Engineer: The target is a PqqD family peptide modification chaperone from an Actinomycetes bacterium, possibly one domain of it, and the binder is a nanobody.

Target: MVIWSRAGNVLWRSVPGYLVLATDGGTPSEVFGSGSEVWELLQHPVETEALVTALAEAYSTTVELVRPAVERLLEQLLAGGYVEQTG

Starting design: QVQLQESGGGLVQAGSSLRLACAATGSISSFNAMGWYRQAPGKQRGMVAIILRDGSTLYADSVKGRFTISRDNAKNTVYLQMNSLKPEDTATYYCHAVKSRGPILGDDADSYWGQGTQVTVSS

Co-folded model of the target and the binder:
């Protein structure tokens, strides 16, 4: 069970279909599509499965179709310093 | 096909101002974001300022308070007002525009870049 949350000191802006994130001194990252919705759900600590389930329901699709994209995004956000994992 | 054309660069003294413009061949209201990036010799291209479709903005720390991004949808143009220029601002400035293909998970976007305009700030 992995719980995700936003890291501190992240500046961000979003509109539907686009999210830009930056940390102090870092190169900003751009996230497209429903990545802005994932970021919105991360306002509070959330389990990976809860994220996947919420997006699958929002887009009327299966968790199997959504999971790889959500996990890849979370790994990218973690690598960029925008999120934290807790167990 | 979208094309972006920058203008307004030049050679100026430190402390001066310049206004860059980026004219687009299509409606800029359809882009999720437009912005300015810069690249000095030997450095990676870095964000300067971004303006999103809803008008919100994000600036690099090194330019906050000195640079202002704005857009004029009627003219299909995004501007960068650069005040209190420093030699460290010397770079090629590139206009950038992004149009997400949709809100659906998985992501791809069309990314467009101008050819760049040189800004050189002498001490």

How does the starting design sit?

Analyst: All structures and outcomes here are predictions, with no measured affinities behind them. Numbering is sequential along each chain, not by an antibody scheme.

The binder's Asn32, Ala33, Leu52 and Val98 gather around target Tyr18. In CDR2, Ile50 and Leu58 meet target Val20, while CDR3 reaches across target Phe32, Ser34 and Tyr59. Framework Met47 rests on target Pro28.

Engineer: What do I104A and A109D do together? Binder Ile104 lies against target Tyr59, and Ala109 against target Phe32.

Analyst: The variant ranks worse than the start and has no reliable pose. Trimming one hydrophobic contact and putting a charge beside an aromatic ring could each be costly, but their effects can't be separated.

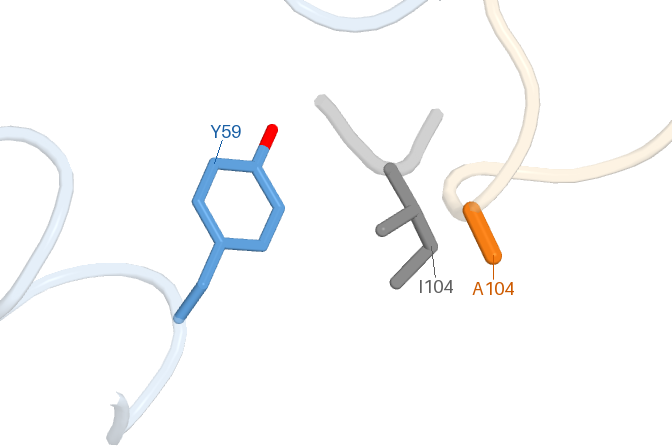
I104A is overlaid on the earlier pose near target Tyr59, with the old side chain gray, the new one orange and target residues blue. Dashes in these pictures mark polar contacts in a single prediction; the text counts only contacts that most of the models share.

Engineer: And P103L? The backbone of binder Pro103 hydrogen-bonds to target Ser34 and Tyr59.

Analyst: That is predicted to weaken binding. The binder's placement becomes uncertain, perhaps because proline's ring holds CDR3 in a shape suited to those bonds.

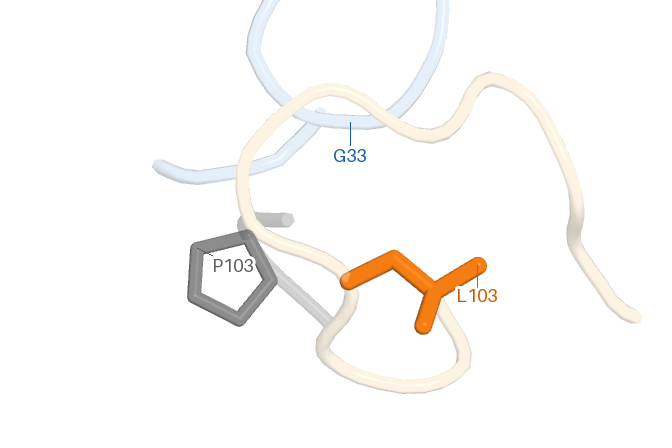
P103L is overlaid on the earlier pose near target Gly33.

Engineer: What about S100T with D107Y? Binder Ser100 hydrogen-bonds to the backbone of target Gly17, and Asp107 grazes target Phe32.

Analyst: The pair is a predicted loss. No dependable pose emerges, so crowding by either larger side chain is only a guess.

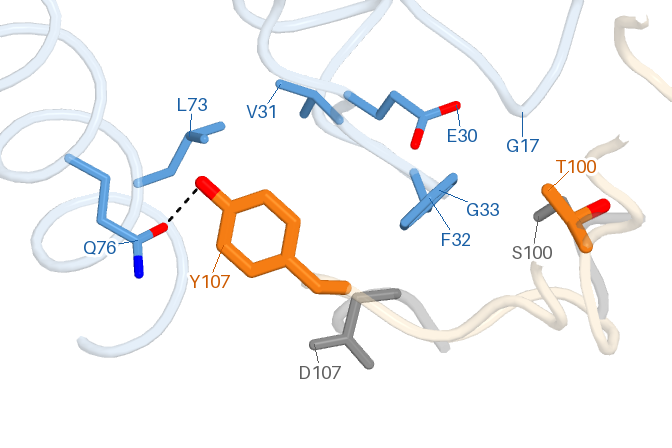
D107Y and S100T appear with target Gly17, Phe32 and nearby residues.

Engineer: Suppose A109W replaces the small alanine against target Phe32.

Analyst: It is predicted to be deleterious, and the docking is unresolved. Aromatic rings can stack, but tryptophan may need more room than this site offers.

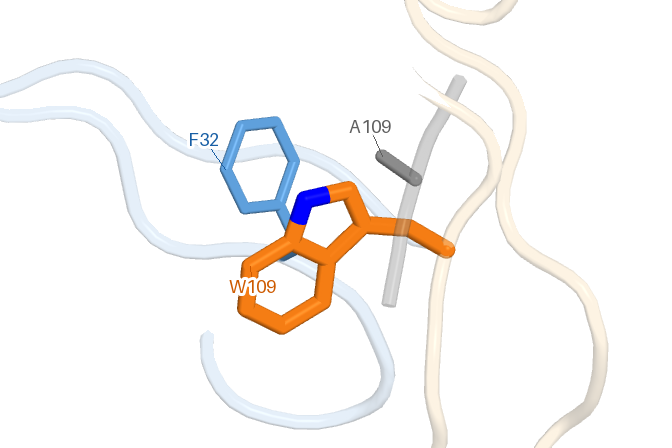
A109W is shown beside target Phe32.

Engineer: How about I50V and S100D, where the old residues touch target Val20 and Gly17 respectively?

Analyst: This ranks worse, so the start remains the current lead. The new contacts are uncertain. Aspartate cannot donate a hydrogen bond as serine can, which might matter, but neither edit is isolated here.

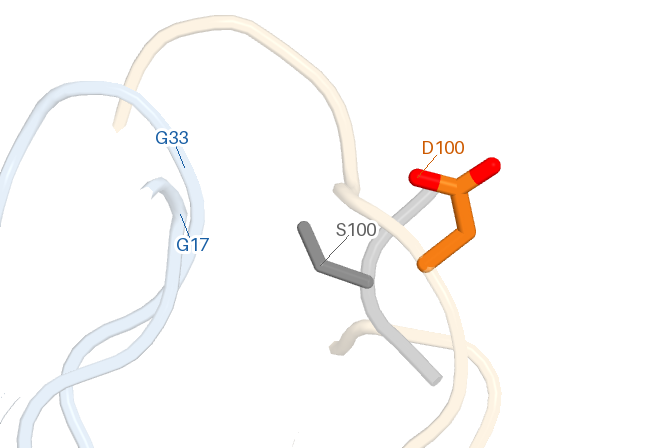
S100D is shown with target Gly17 and Gly33.

Engineer: Take R53S with I104L. Binder Arg53 only brushes target Val15, while Ile104 contacts target Tyr59.

Analyst: That is a predicted gain, and both edits enter the current lead. Ser53 still brushes Val15, Leu104 keeps the Tyr59 contact, and binder Leu105 now reaches target Leu73. Leucine's different branching may settle the loop against the helix, though removing the arginine could also contribute.

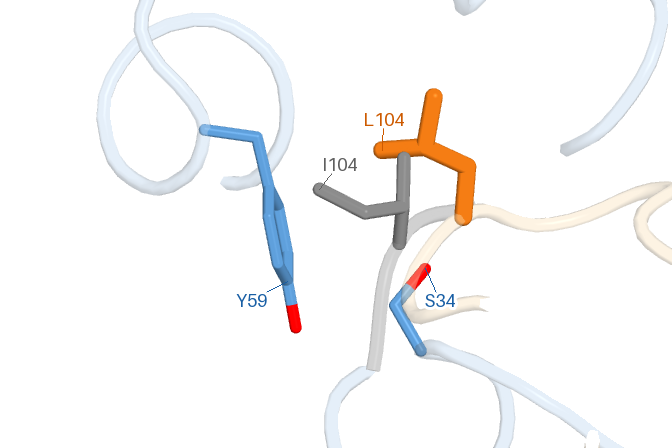
I104L is shown with target Ser34 and Tyr59.

Engineer: What does N32K do? Binder Asn32 hydrogen-bonds to the backbone of target Pro16 and leans on target Tyr18.

Analyst: It ranks worse than the current lead. Lysine keeps both interactions and adds contact with target Val15, so the contacts don't explain the loss.

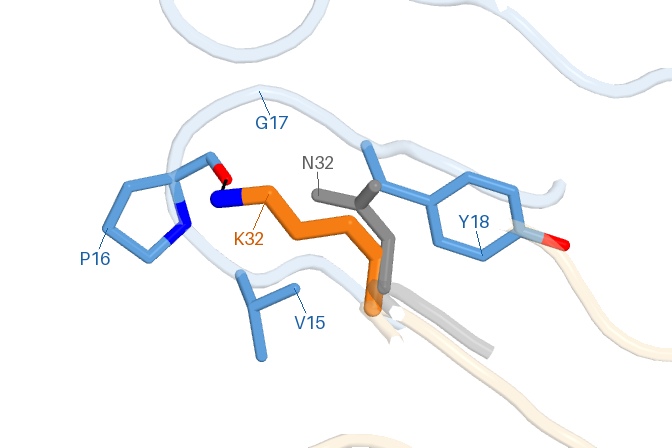
N32K appears with target Val15, Pro16, Gly17 and Tyr18.

Engineer: And S111A, at a CDR3 serine with no consistent target contact?

Analyst: It is predicted to be neutral, so the current lead stays. Alanine makes no lasting contact either, which fits that result.

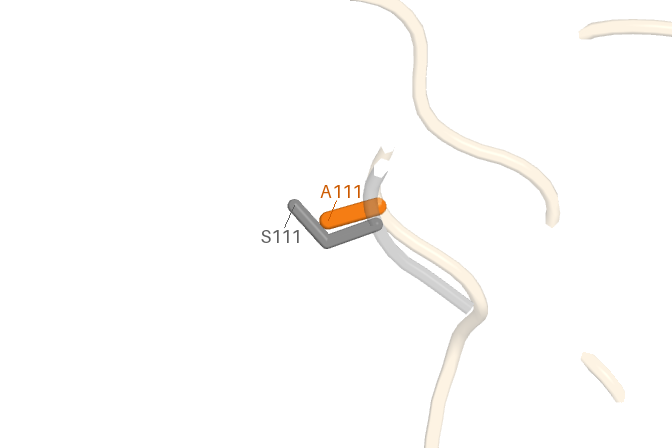
S111A is shown with no target residue near enough to draw.

Engineer: What of D54Y plus A109P? Binder Asp54 sits against target Val15, and Ala109 against target Phe32.

Analyst: The predicted loss is large, and no trustworthy pose remains. Tyrosine might crowd the target strand, or proline might distort the CDR3 backbone.

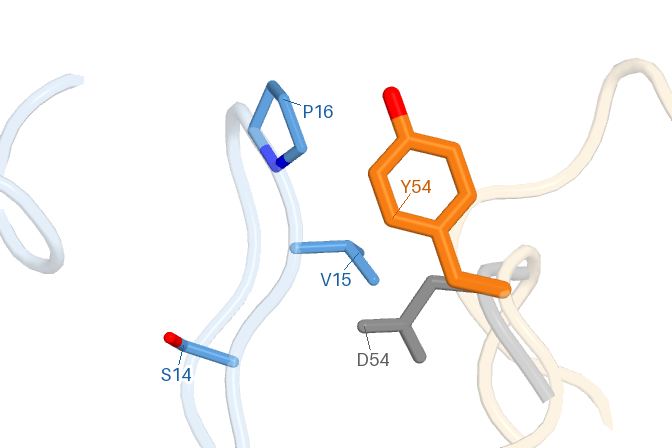
D54Y appears with target Ser14, Val15 and Pro16.

Engineer: Consider N32Y with P103L. Binder Asn32 engages target Pro16 and Tyr18, and Pro103 shares a backbone hydrogen bond with target Ser34.

Analyst: The variant ranks far worse and cannot be placed with confidence. P103L was already unfavorable alone in the starting design. Tyrosine's bulk may add a penalty, but that isn't established.

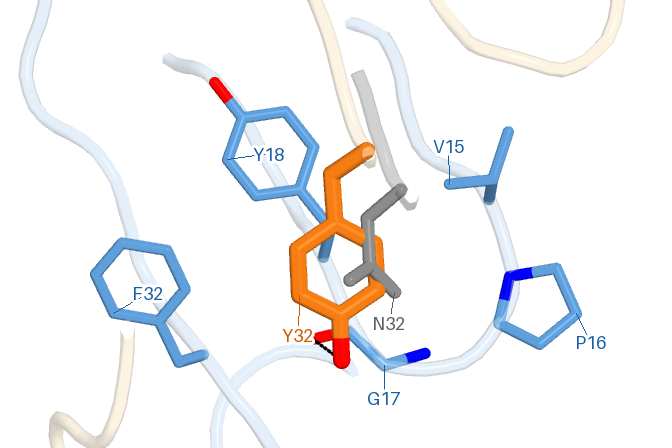
N32Y appears with target Val15, Pro16, Gly17, Tyr18 and Phe32.

Engineer: What happens with V98N? Binder Val98 nestles against target Tyr18 and Phe32.

Analyst: It is predicted to weaken binding greatly. Asparagine still touches both rings and adds a hydrogen bond to target Glu30, and binder Pro103 gains contacts with target Ser34 and Tyr59. Probably these don't repay the cost of stripping water from a polar amide in an aromatic patch.

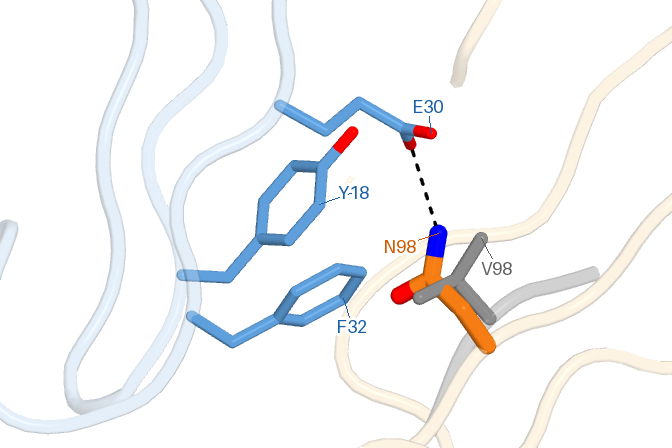
V98N is shown with target Tyr18, Glu30 and Phe32.

Engineer: And G102S with L105N? Binder Gly102 skims target Gly33. Binder Leu105 contacts target Ser34, Ala69 and Val70, and its backbone hydrogen-bonds to that serine.

Analyst: Together they are predicted to be deleterious. Ser102 remains marginal, while Asn105 loses all of leucine's steady contacts, including target Leu73. Lost hydrophobic packing is the likelier cause, although replacing glycine could also strain the loop.

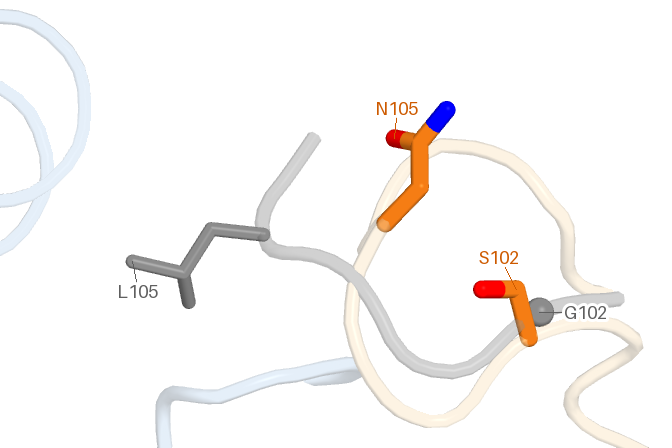
L105N and G102S are shown with the old binder overlaid on the new pose and no target residue near enough to draw.

Engineer: How do L104S and A109D fare? The old side chains meet target Tyr59 and Phe32 respectively.

Analyst: They bring a large predicted loss, with no settled pose. As with I104A and A109D, this suggests that those rings prefer nonpolar packing, without showing which edit matters more.

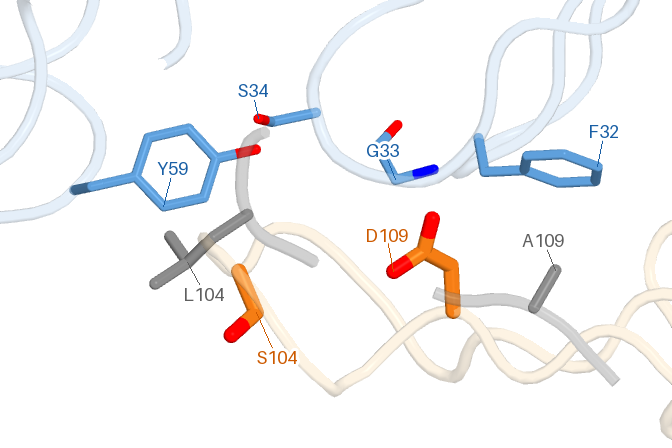
L104S and A109D appear with target Phe32, Gly33, Ser34 and Tyr59.

Engineer: What about I50V alone? In the current lead, Ile50 only grazes target Tyr18 and Val20.

Analyst: It ranks far better and becomes the current lead. Val50 sits against target Val20. In the framework, Tyr37 gains a hydrogen bond to target Glu30, and Met47 now meets both target residues. Being one carbon smaller may let this whole face seat more closely. That points toward S100D as the problem in the earlier pair, though the background also differs.

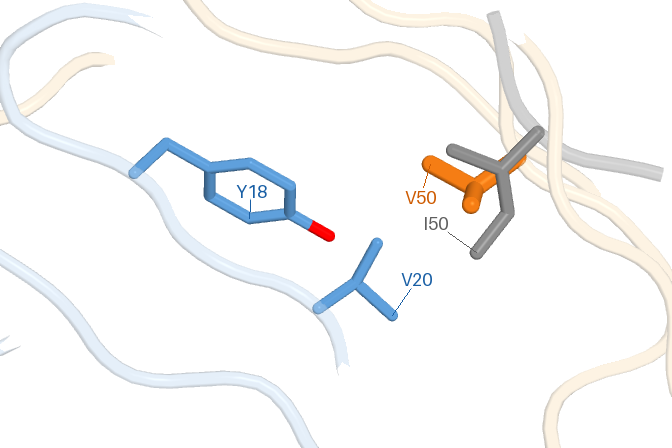
I50V is shown with target Tyr18 and Val20.

Engineer: And S111A on this background? Binder Ser111 still has no stable target contact.

Analyst: Here it is predicted to be beneficial, and it joins the current lead. Ala111 stays out of steady contact, but binder Ala60 now meets target Pro28, His96 hydrogen-bonds to target Glu30, and Leu105 reaches target Val66. Since the edit was neutral before, the effect seems indirect and may depend on the seating that came with Val50.

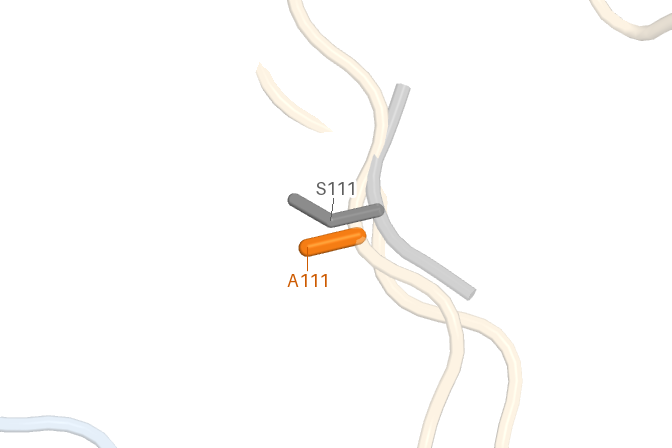
S111A appears with no target residue close enough to include.

Engineer: What about N32L with L58N? Binder Asn32 engages target Pro16 and Tyr18, while Leu58 spans target Leu11, Trp12, Arg13, Val20 and Pro28.

Analyst: That is predicted to weaken binding sharply, and the pose becomes unreliable. Leucine at 32 cannot form a side-chain hydrogen bond, and asparagine at 58 would face a largely hydrophobic patch. Either could be responsible.

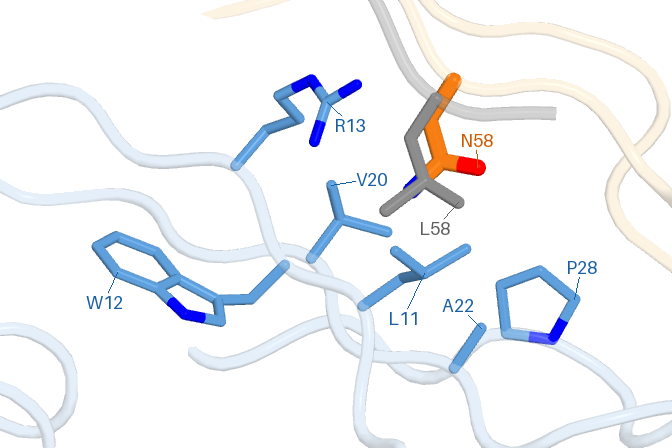
L58N appears with target Leu11, Trp12, Arg13, Val20, Ala22 and Pro28.

Engineer: Which design comes out best overall?

Analyst: The one carrying I50V, R53S, I104L and S111A. It ranks far better than the start, with a confidently predicted interface. Its CDR3 contacts have shifted: Leu104 now makes the backbone hydrogen bond with target Ser34, while Pro103 and Leu105 lie against target Tyr59.

Final design: QVQLQESGGGLVQAGSSLRLACAATGSISSFNAMGWYRQAPGKQRGMVAVILSDGSTLYADSVKGRFTISRDNAKNTVYLQMNSLKPEDTATYYCHAVKSRGPLLGDDADAYWGQGTQVTVSS

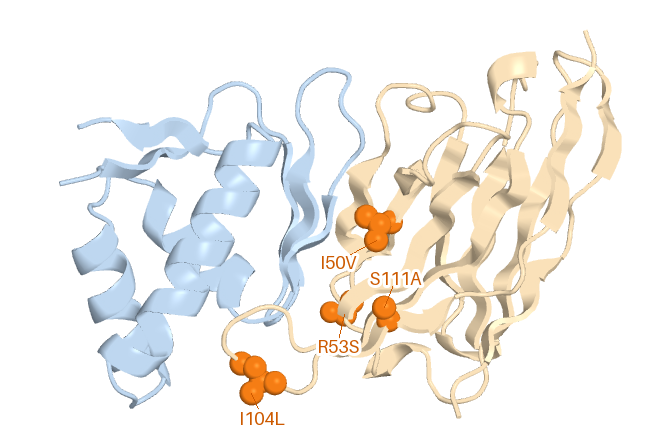
The whole final complex shows the target in pale blue and the binder in pale orange, with side chains that differ from the start as orange spheres.

Engineer: So what does this target want from a binder?

Analyst: The predictions favor closely fitted nonpolar side chains over the target's strands: binder Val50 on target Val20, Leu52 and Leu58 along the stretch from target Leu11 to Val15, Val98 on target Tyr18 and Phe32, and a small Ala109 beside that phenylalanine. Toward the helices, they favor keeping binder Pro103, Leu104 and Leu105.

Polar groups fit where they have partners, with binder Asn32 at the backbone of target Pro16, and binder Tyr37 and His96 at target Glu30. Alanine at binder position 111 is favored only in the later background.

The predictions argue against asparagine at binder position 98, lysine at 32, leucine at 103 and tryptophan at 109. Less firmly, because those edits came in pairs, they also disfavor polar replacements at 58, 104, 105 and 109, and aspartate at 100.